Antibody Fv variants against a bacteriocin immunity protein

Target, a bacteriocin immunity protein from Enterococcus: MKPKAKRLYELIHEIYKQPTYPLSQVEKQAFFEAAQKLTNNQERISLIAYRLYLTEEKAAQSHQSYKELQYLKKLLLKYRWKYYLGAVLPSSFIR

Starting Fv, numbered sequentially along each chain (H: heavy, L: light; target residues take no prefix): VH: QVQLVQSGAEVKKPGSSVKVSCKASGGTSILFFIHWVRQAPGQGLEWIGRIDMVLGTTNYNQKFKGRATITADKSTSTAYMELSSLRSEDTAVYYCAREEFFSPHPFGYWGQGTLVTVSS VL: QIQLTQSPSSLSASVGDRVTITCSASSSTLNLYWYQQKPGKAPKAWIYYVSNLESGVPSRFSGSGSGTDYTLTISSLQPEDFATYYCQQGKSYPFTFGGGTKVEIK

Every structure and binding outcome here comes from computed models of the complex, and none is measured.

Candidate 1. Would valine in place of H:Phe102, with arginine in place of H:Pro104, disrupt binding? In CDR-H3, the phenylalanine rests against the target's Tyr16, Phe32 and Ala35, while the proline grazes Lys17. Result: No, predicted binding looks about the same, and the start remains the running best. Valine gives up Ala35, arginine finds no steady partner, and H:Glu100 loses its backbone hydrogen bond to Lys17. New packing by H:Leu31 and H:Phe101 may compensate.

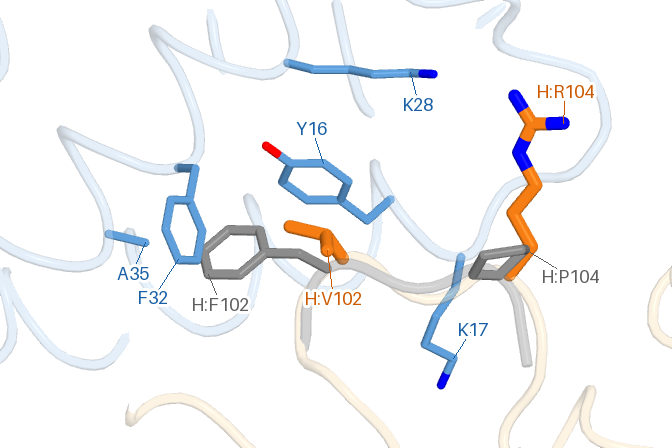
Valine in place of H:Phe102 and arginine in place of H:Pro104, with old side chains gray, new ones orange, and target residues including Tyr16, Lys17 and Phe32 blue. The close-ups each come from a single predicted structure, whose polar contacts are dashed; the text goes by what most predictions agree on, which may be fewer bonds.

Candidate 2. What does methionine in place of H:Leu31 do to affinity? This CDR-H1 leucine touches Ala35 and Thr39 on a target helix. Result: It raises predicted affinity, and this becomes the running best. Methionine keeps both contacts and adds Tyr9 and Gln36, probably because its longer, flexible side chain reaches further across the helical surface.

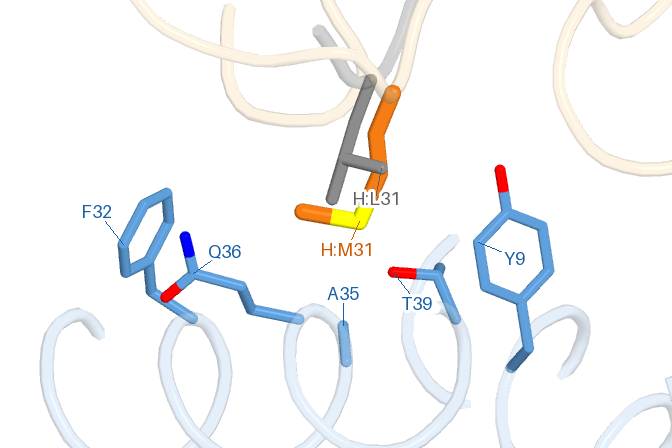
Methionine in place of H:Leu31, near target Tyr9, Ala35, Gln36 and Thr39.

Candidate 3. True or false: leucine in place of H:Met31, with glycine in place of H:Ser103, would cost some binding? Methionine touches Tyr9, Ala35, Gln36 and Thr39, and serine makes a backbone hydrogen bond to Lys17. Result: True, predicted binding falls, and neither mutation is kept. Glycine preserves the backbone bond, but leucine misses Tyr9. Given candidate 2, losing methionine is the likelier cause.

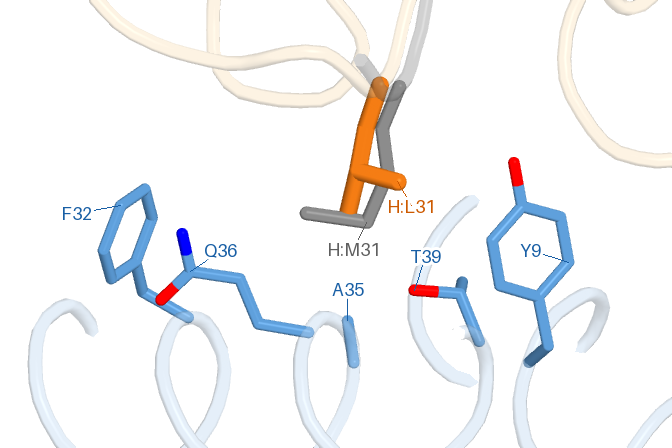
Leucine in place of H:Met31, near target Tyr9, Ala35, Gln36 and Thr39.

Candidate 4. Does leucine in place of H:Phe33, with valine in place of H:Phe102, strengthen the binder's hold? The first ring lies against His13, the second against Tyr16, Phe32 and Ala35. Result: Yes, modelled binding strengthens, and both mutations join the running best. Leucine retains His13, and valine retains Tyr16 and Phe32. H:Met31 gains Phe32 and H:Phe101 gains Tyr16, although H:Asp52 loses its hydrogen bond and packing with Tyr9. Smaller side chains may let their neighbours settle closer, but neither mutation can be credited alone.

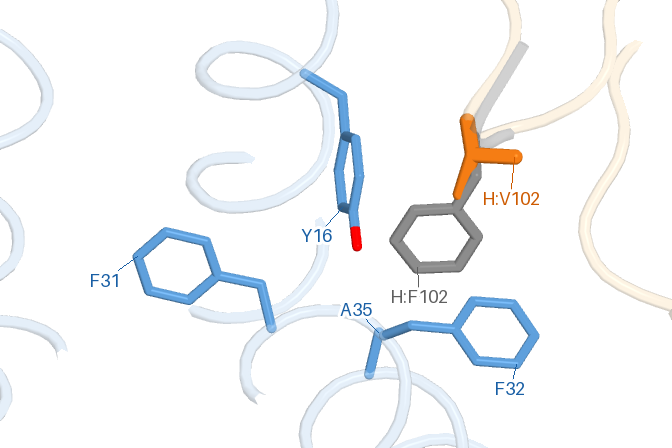
Valine in place of H:Phe102, near target Tyr16, Phe32 and Ala35.

Candidate 5. Is complex formation favoured or disfavoured by histidine in place of H:Glu99? This CDR-H3 glutamate hydrogen-bonds to His13 and lies against Lys17, forming a salt bridge with it. Result: Strongly disfavoured in the prediction, so glutamate stays. Histidine makes no lasting contact, and the backbone hydrogen bonds from H:Glu100, H:Phe101 and H:Ser103 to Lys17 disappear. The negative charge probably holds the lysine where the loop can grip it.

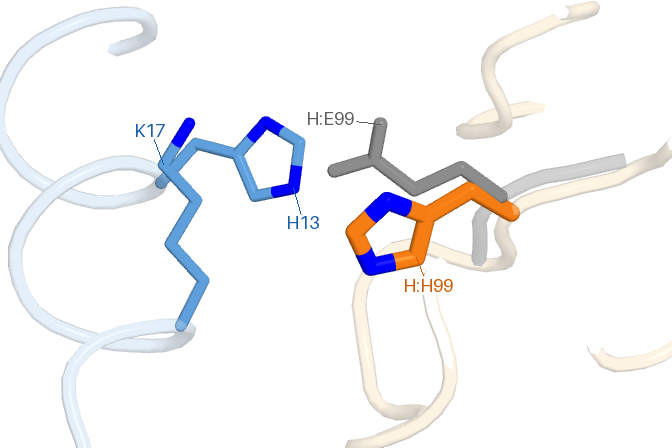
Histidine in place of H:Glu99, near target His13 and Lys17.

Candidate 6. Consider glycine in place of H:Glu99 and methionine in place of H:Glu100. The former glutamate engages His13 and Lys17, and the latter bonds to Lys17 through its backbone. Does the pair raise, lower or preserve binding? Result: It lowers predicted binding sharply and is dropped. Glycine has no stable contact, and methionine only brushes Tyr16. The binder shifts, with H:Phe101 leaving Tyr9, Ile12 and His13 and meeting Gln29 and Phe32. Losing the salt bridge plausibly frees the loop, though methionine may contribute.

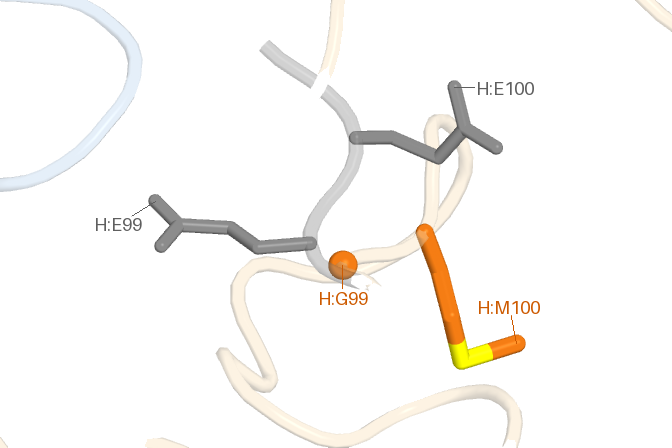
Glycine in place of H:Glu99 and methionine in place of H:Glu100, with the old binder laid onto the new pose.

Candidate 7. Would tryptophan in place of L:Tyr49 disrupt binding? This CDR-L2 tyrosine hydrogen-bonds to the backbone of Lys17 and touches Pro19. Result: No, it enhances predicted binding and enters the running best. Tryptophan forgoes the hydrogen bond but covers Lys17, Gln18 and Pro19, where a target helix gives way to a loop. The broader packing probably more than repays the lost bond.

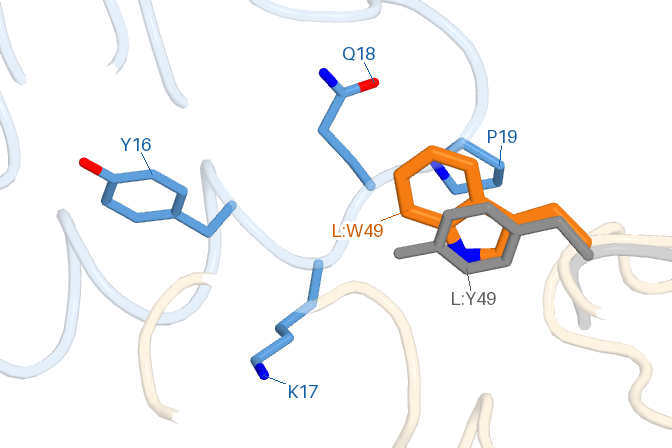
Tryptophan in place of L:Tyr49, near target Lys17, Gln18 and Pro19.

Candidate 8. What happens to affinity with aspartate in place of H:Glu99 and tyrosine in place of H:Glu100? The first glutamate holds His13 and Lys17, while the second has a backbone bond to Lys17. Result: Predicted affinity is reduced, and the running best stands. Tyrosine keeps the backbone bond and aspartate the salt bridge, but the His13 bond, the packing against Lys17 and H:Phe101's backbone bond to Lys17 are lost. Aspartate may be too short, although its effect is not isolated.

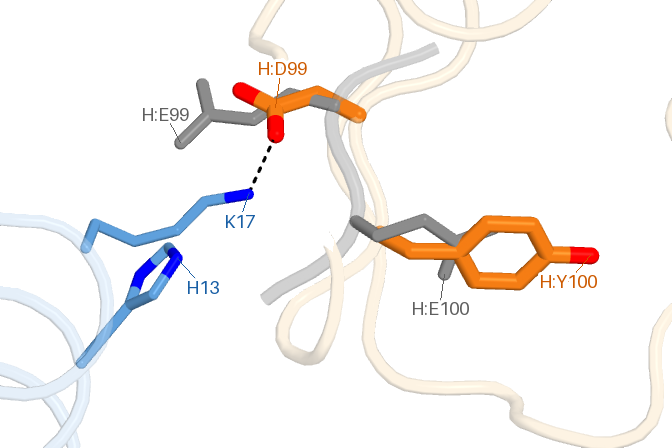
Aspartate in place of H:Glu99 and tyrosine in place of H:Glu100, near target His13 and Lys17.

Candidate 9. True or false: serine in place of H:Met31, with glutamate in place of H:Leu55, would cost some binding? Methionine spans Tyr9, Phe32, Ala35, Gln36 and Thr39, and the CDR-H2 leucine meets Met1, Lys6, Tyr9 and Glu10. Result: True, the predicted loss is large, and both are discarded. The binder cannot be placed reliably, so its contacts are unknown. Removing nonpolar packing around Tyr9 and bringing an acid near Glu10 could both hurt.

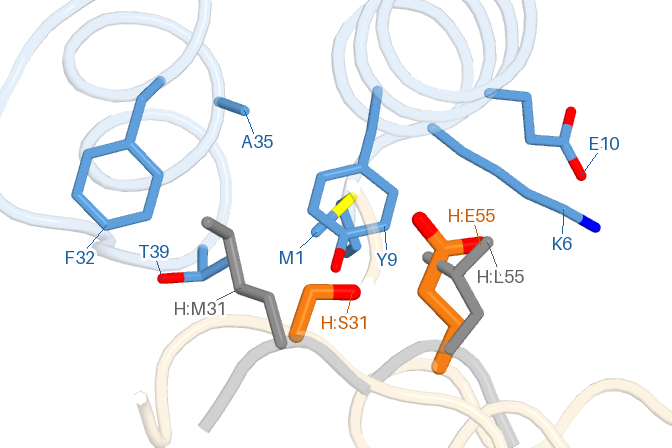
Serine in place of H:Met31 and glutamate in place of H:Leu55, laid onto the earlier design's pose near target Tyr9, Glu10 and Ala35.

Candidate 10. Does lysine in place of H:Glu99, with serine in place of L:Asn31, strengthen the hold? Glutamate pairs with His13 and Lys17, while the CDR-L1 asparagine bonds to the Lys17 backbone and touches Pro19. Result: No, computed binding gets much weaker, and neither is kept. No trustworthy arrangement of the complex emerges. Repulsion between the new lysine and Lys17 is a reasonable guess, with serine's share unknown.

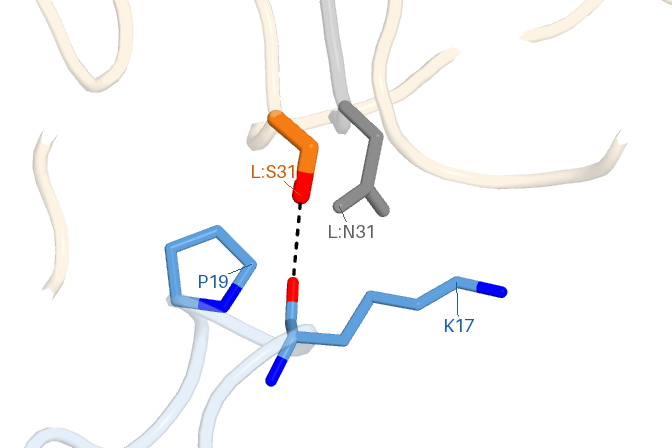
Serine in place of L:Asn31, with target Lys17 and Pro19.

Candidate 11. Is complex formation favoured or disfavoured by tyrosine in place of H:Leu55, which sits against Met1, Lys6, Tyr9 and Glu10? Result: Disfavoured in the model, so leucine stays. Tyrosine loses Glu10, keeps the other contacts and adds a hydrogen bond to the backbone of Leu38. Its larger, rigid ring may fit less well despite that bond.

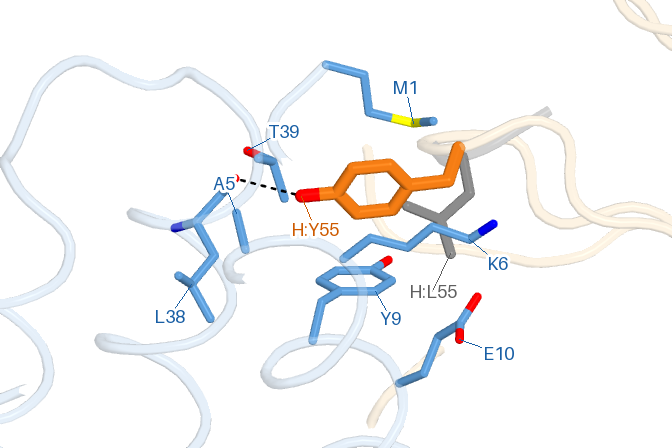
Tyrosine in place of H:Leu55, near target Met1, Lys6, Tyr9, Glu10 and Leu38.

Candidate 12. Consider glycine in place of H:Asp52 and isoleucine in place of H:Val102. Aspartate only skims Tyr9, and valine touches Tyr16 and Phe32. Is binding raised, lowered or preserved? Result: Predicted binding is lowered, and the running best is unchanged. Isoleucine keeps valine's partners, while glycine has no steady one. These contacts do not explain the decline.

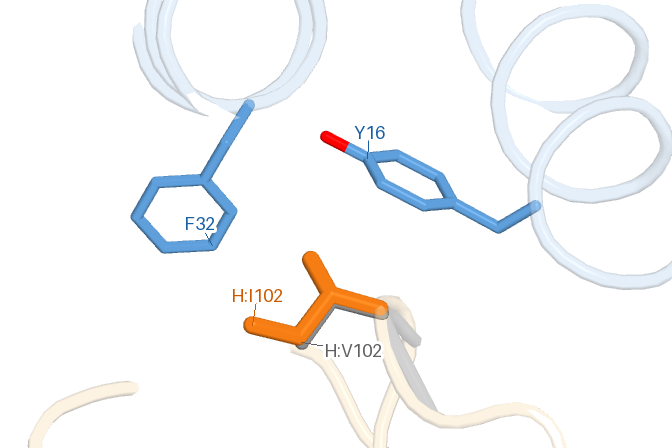
Isoleucine in place of H:Val102, near target Tyr16 and Phe32.

Candidate 13. Would threonine in place of H:Glu99, the partner of His13 and Lys17, disrupt binding? Result: Yes, predicted binding is severely disrupted, and glutamate stays. Threonine holds neither residue, and H:Glu100, H:Phe101 and H:Ser103 lose their backbone bonds to Lys17. A short, neutral side chain apparently cannot organise this network.

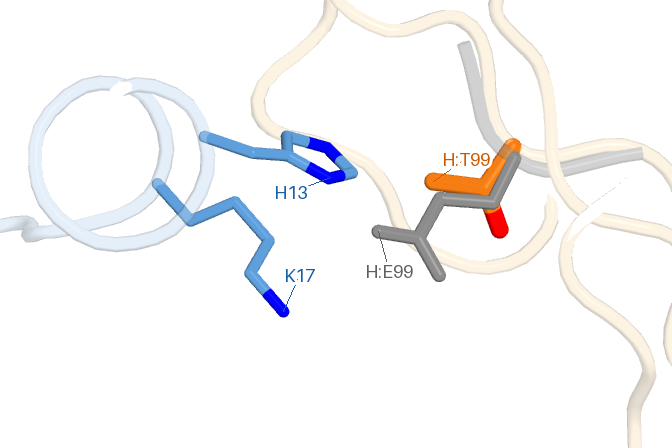
Threonine in place of H:Glu99, near target His13 and Lys17.

Candidate 14. What does arginine in place of H:Leu55 do to affinity? The leucine contacts Met1, Lys6, Tyr9 and Glu10. Result: It reduces expected affinity and is not kept. Arginine forms a salt bridge with Glu10 but loses Lys6. As with tyrosine, a new polar interaction seems not to replace leucine's compact nonpolar fit.

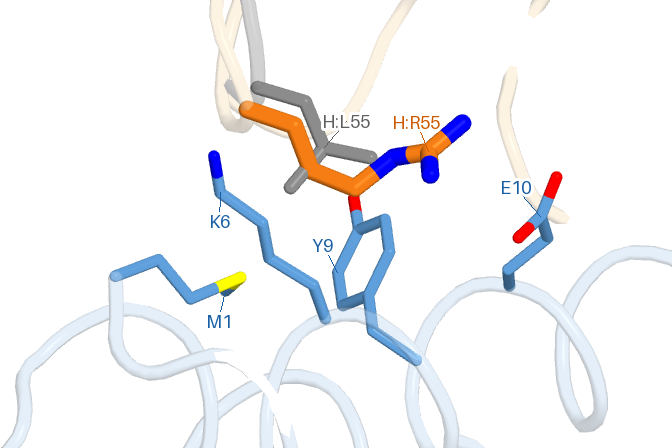
Arginine in place of H:Leu55, near target Met1, Lys6, Tyr9 and Glu10.

Candidate 15. True or false: leucine in place of H:Val102, with phenylalanine in place of L:Leu30, would cost some binding? Valine meets Tyr16 and Phe32, and the light-chain leucine meets Pro19. Result: True, modelled binding drops steeply, and both are set aside. The old contacts survive, leucine adds a backbone bond to Tyr16, and phenylalanine reaches Thr20. However, H:Phe101 cedes Tyr16 to H:Pro104, and both H:Glu100 and H:Phe101 lose their backbone bonds to Lys17. Added bulk at either site may displace CDR-H3.

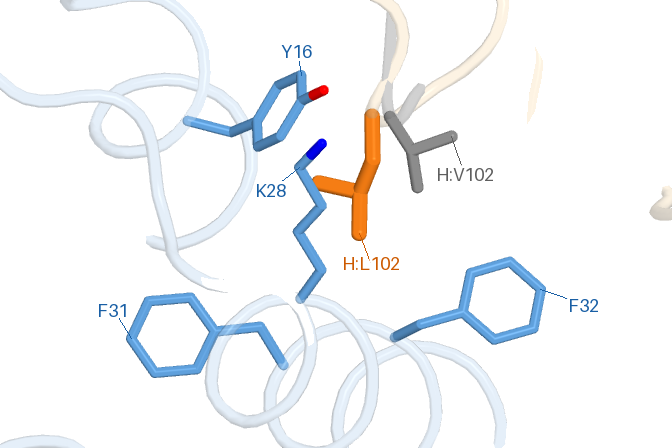
Leucine in place of H:Val102, near target Tyr16, Phe31 and Phe32.

Candidate 16. Does aspartate in place of H:His105, with glutamine in place of L:Trp49, strengthen the hold? Histidine grazes Lys17, while tryptophan covers Lys17, Gln18 and Pro19. Result: No, predicted binding stays roughly where it was, and the running best stands. Aspartate likewise only grazes Lys17. Glutamine touches Pro19 and hydrogen-bonds to the Lys17 backbone. That bond, or the added negative charge near the lysine, may offset the lost packing.

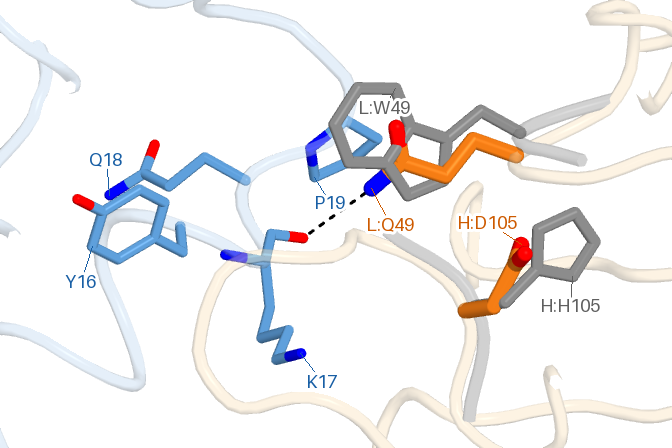
Glutamine in place of L:Trp49 and aspartate in place of H:His105, near target Lys17, Gln18 and Pro19.

The overall best is candidate 7, carrying methionine in place of H:Leu31, leucine in place of H:Phe33, valine in place of H:Phe102 and tryptophan in place of L:Tyr49. Its interface is modelled with confidence, and it is predicted to bind far better than the start.

Final sequence: VH: QVQLVQSGAEVKKPGSSVKVSCKASGGTSIMFLIHWVRQAPGQGLEWIGRIDMVLGTTNYNQKFKGRATITADKSTSTAYMELSSLRSEDTAVYYCAREEFVSPHPFGYWGQGTLVTVSS VL: QIQLTQSPSSLSASVGDRVTITCSASSSTLNLYWYQQKPGKAPKAWIYWVSNLESGVPSRFSGSGSGTDYTLTISSLQPEDFATYYCQQGKSYPFTFGGGTKVEIK

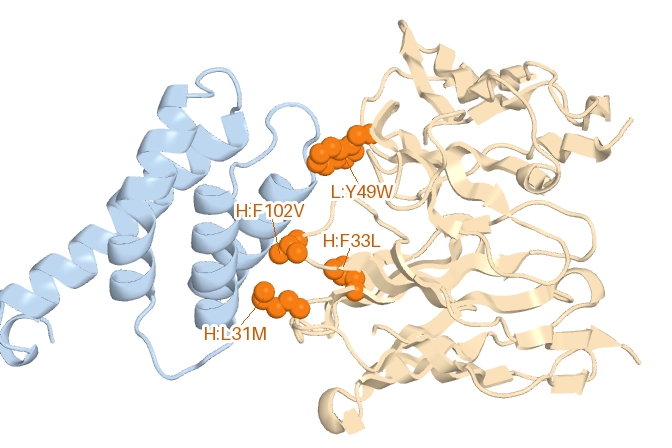
The final complex, with the target pale blue, the binder pale orange, and side chains that differ from the start as orange spheres.

What does this target want from a binder? The predictions favour, above all, glutamate at H:99, with the charge and reach to engage both His13 and Lys17 while the neighbouring CDR-H3 backbone bonds to that lysine. Across the helices they favour nonpolar side chains: flexible methionine at H:31 and compact leucine at H:55, alongside H:Phe101 against Tyr9, Ile12, His13, Tyr16 and Ala35. H:Leu33 and H:Val102 are supported as a pair. Near Pro19, L:Asn31 bonds to the target backbone, and tryptophan outperforms tyrosine at L:49, although glutamine does about as well when paired with aspartate at H:105.

The predictions argue against replacing H:Glu99, trading H:Leu55 for a bulkier or charged residue, or enlarging H:102 and L:30 together. An added hydrogen bond or salt bridge is a poor bargain in these models when the surrounding fit suffers.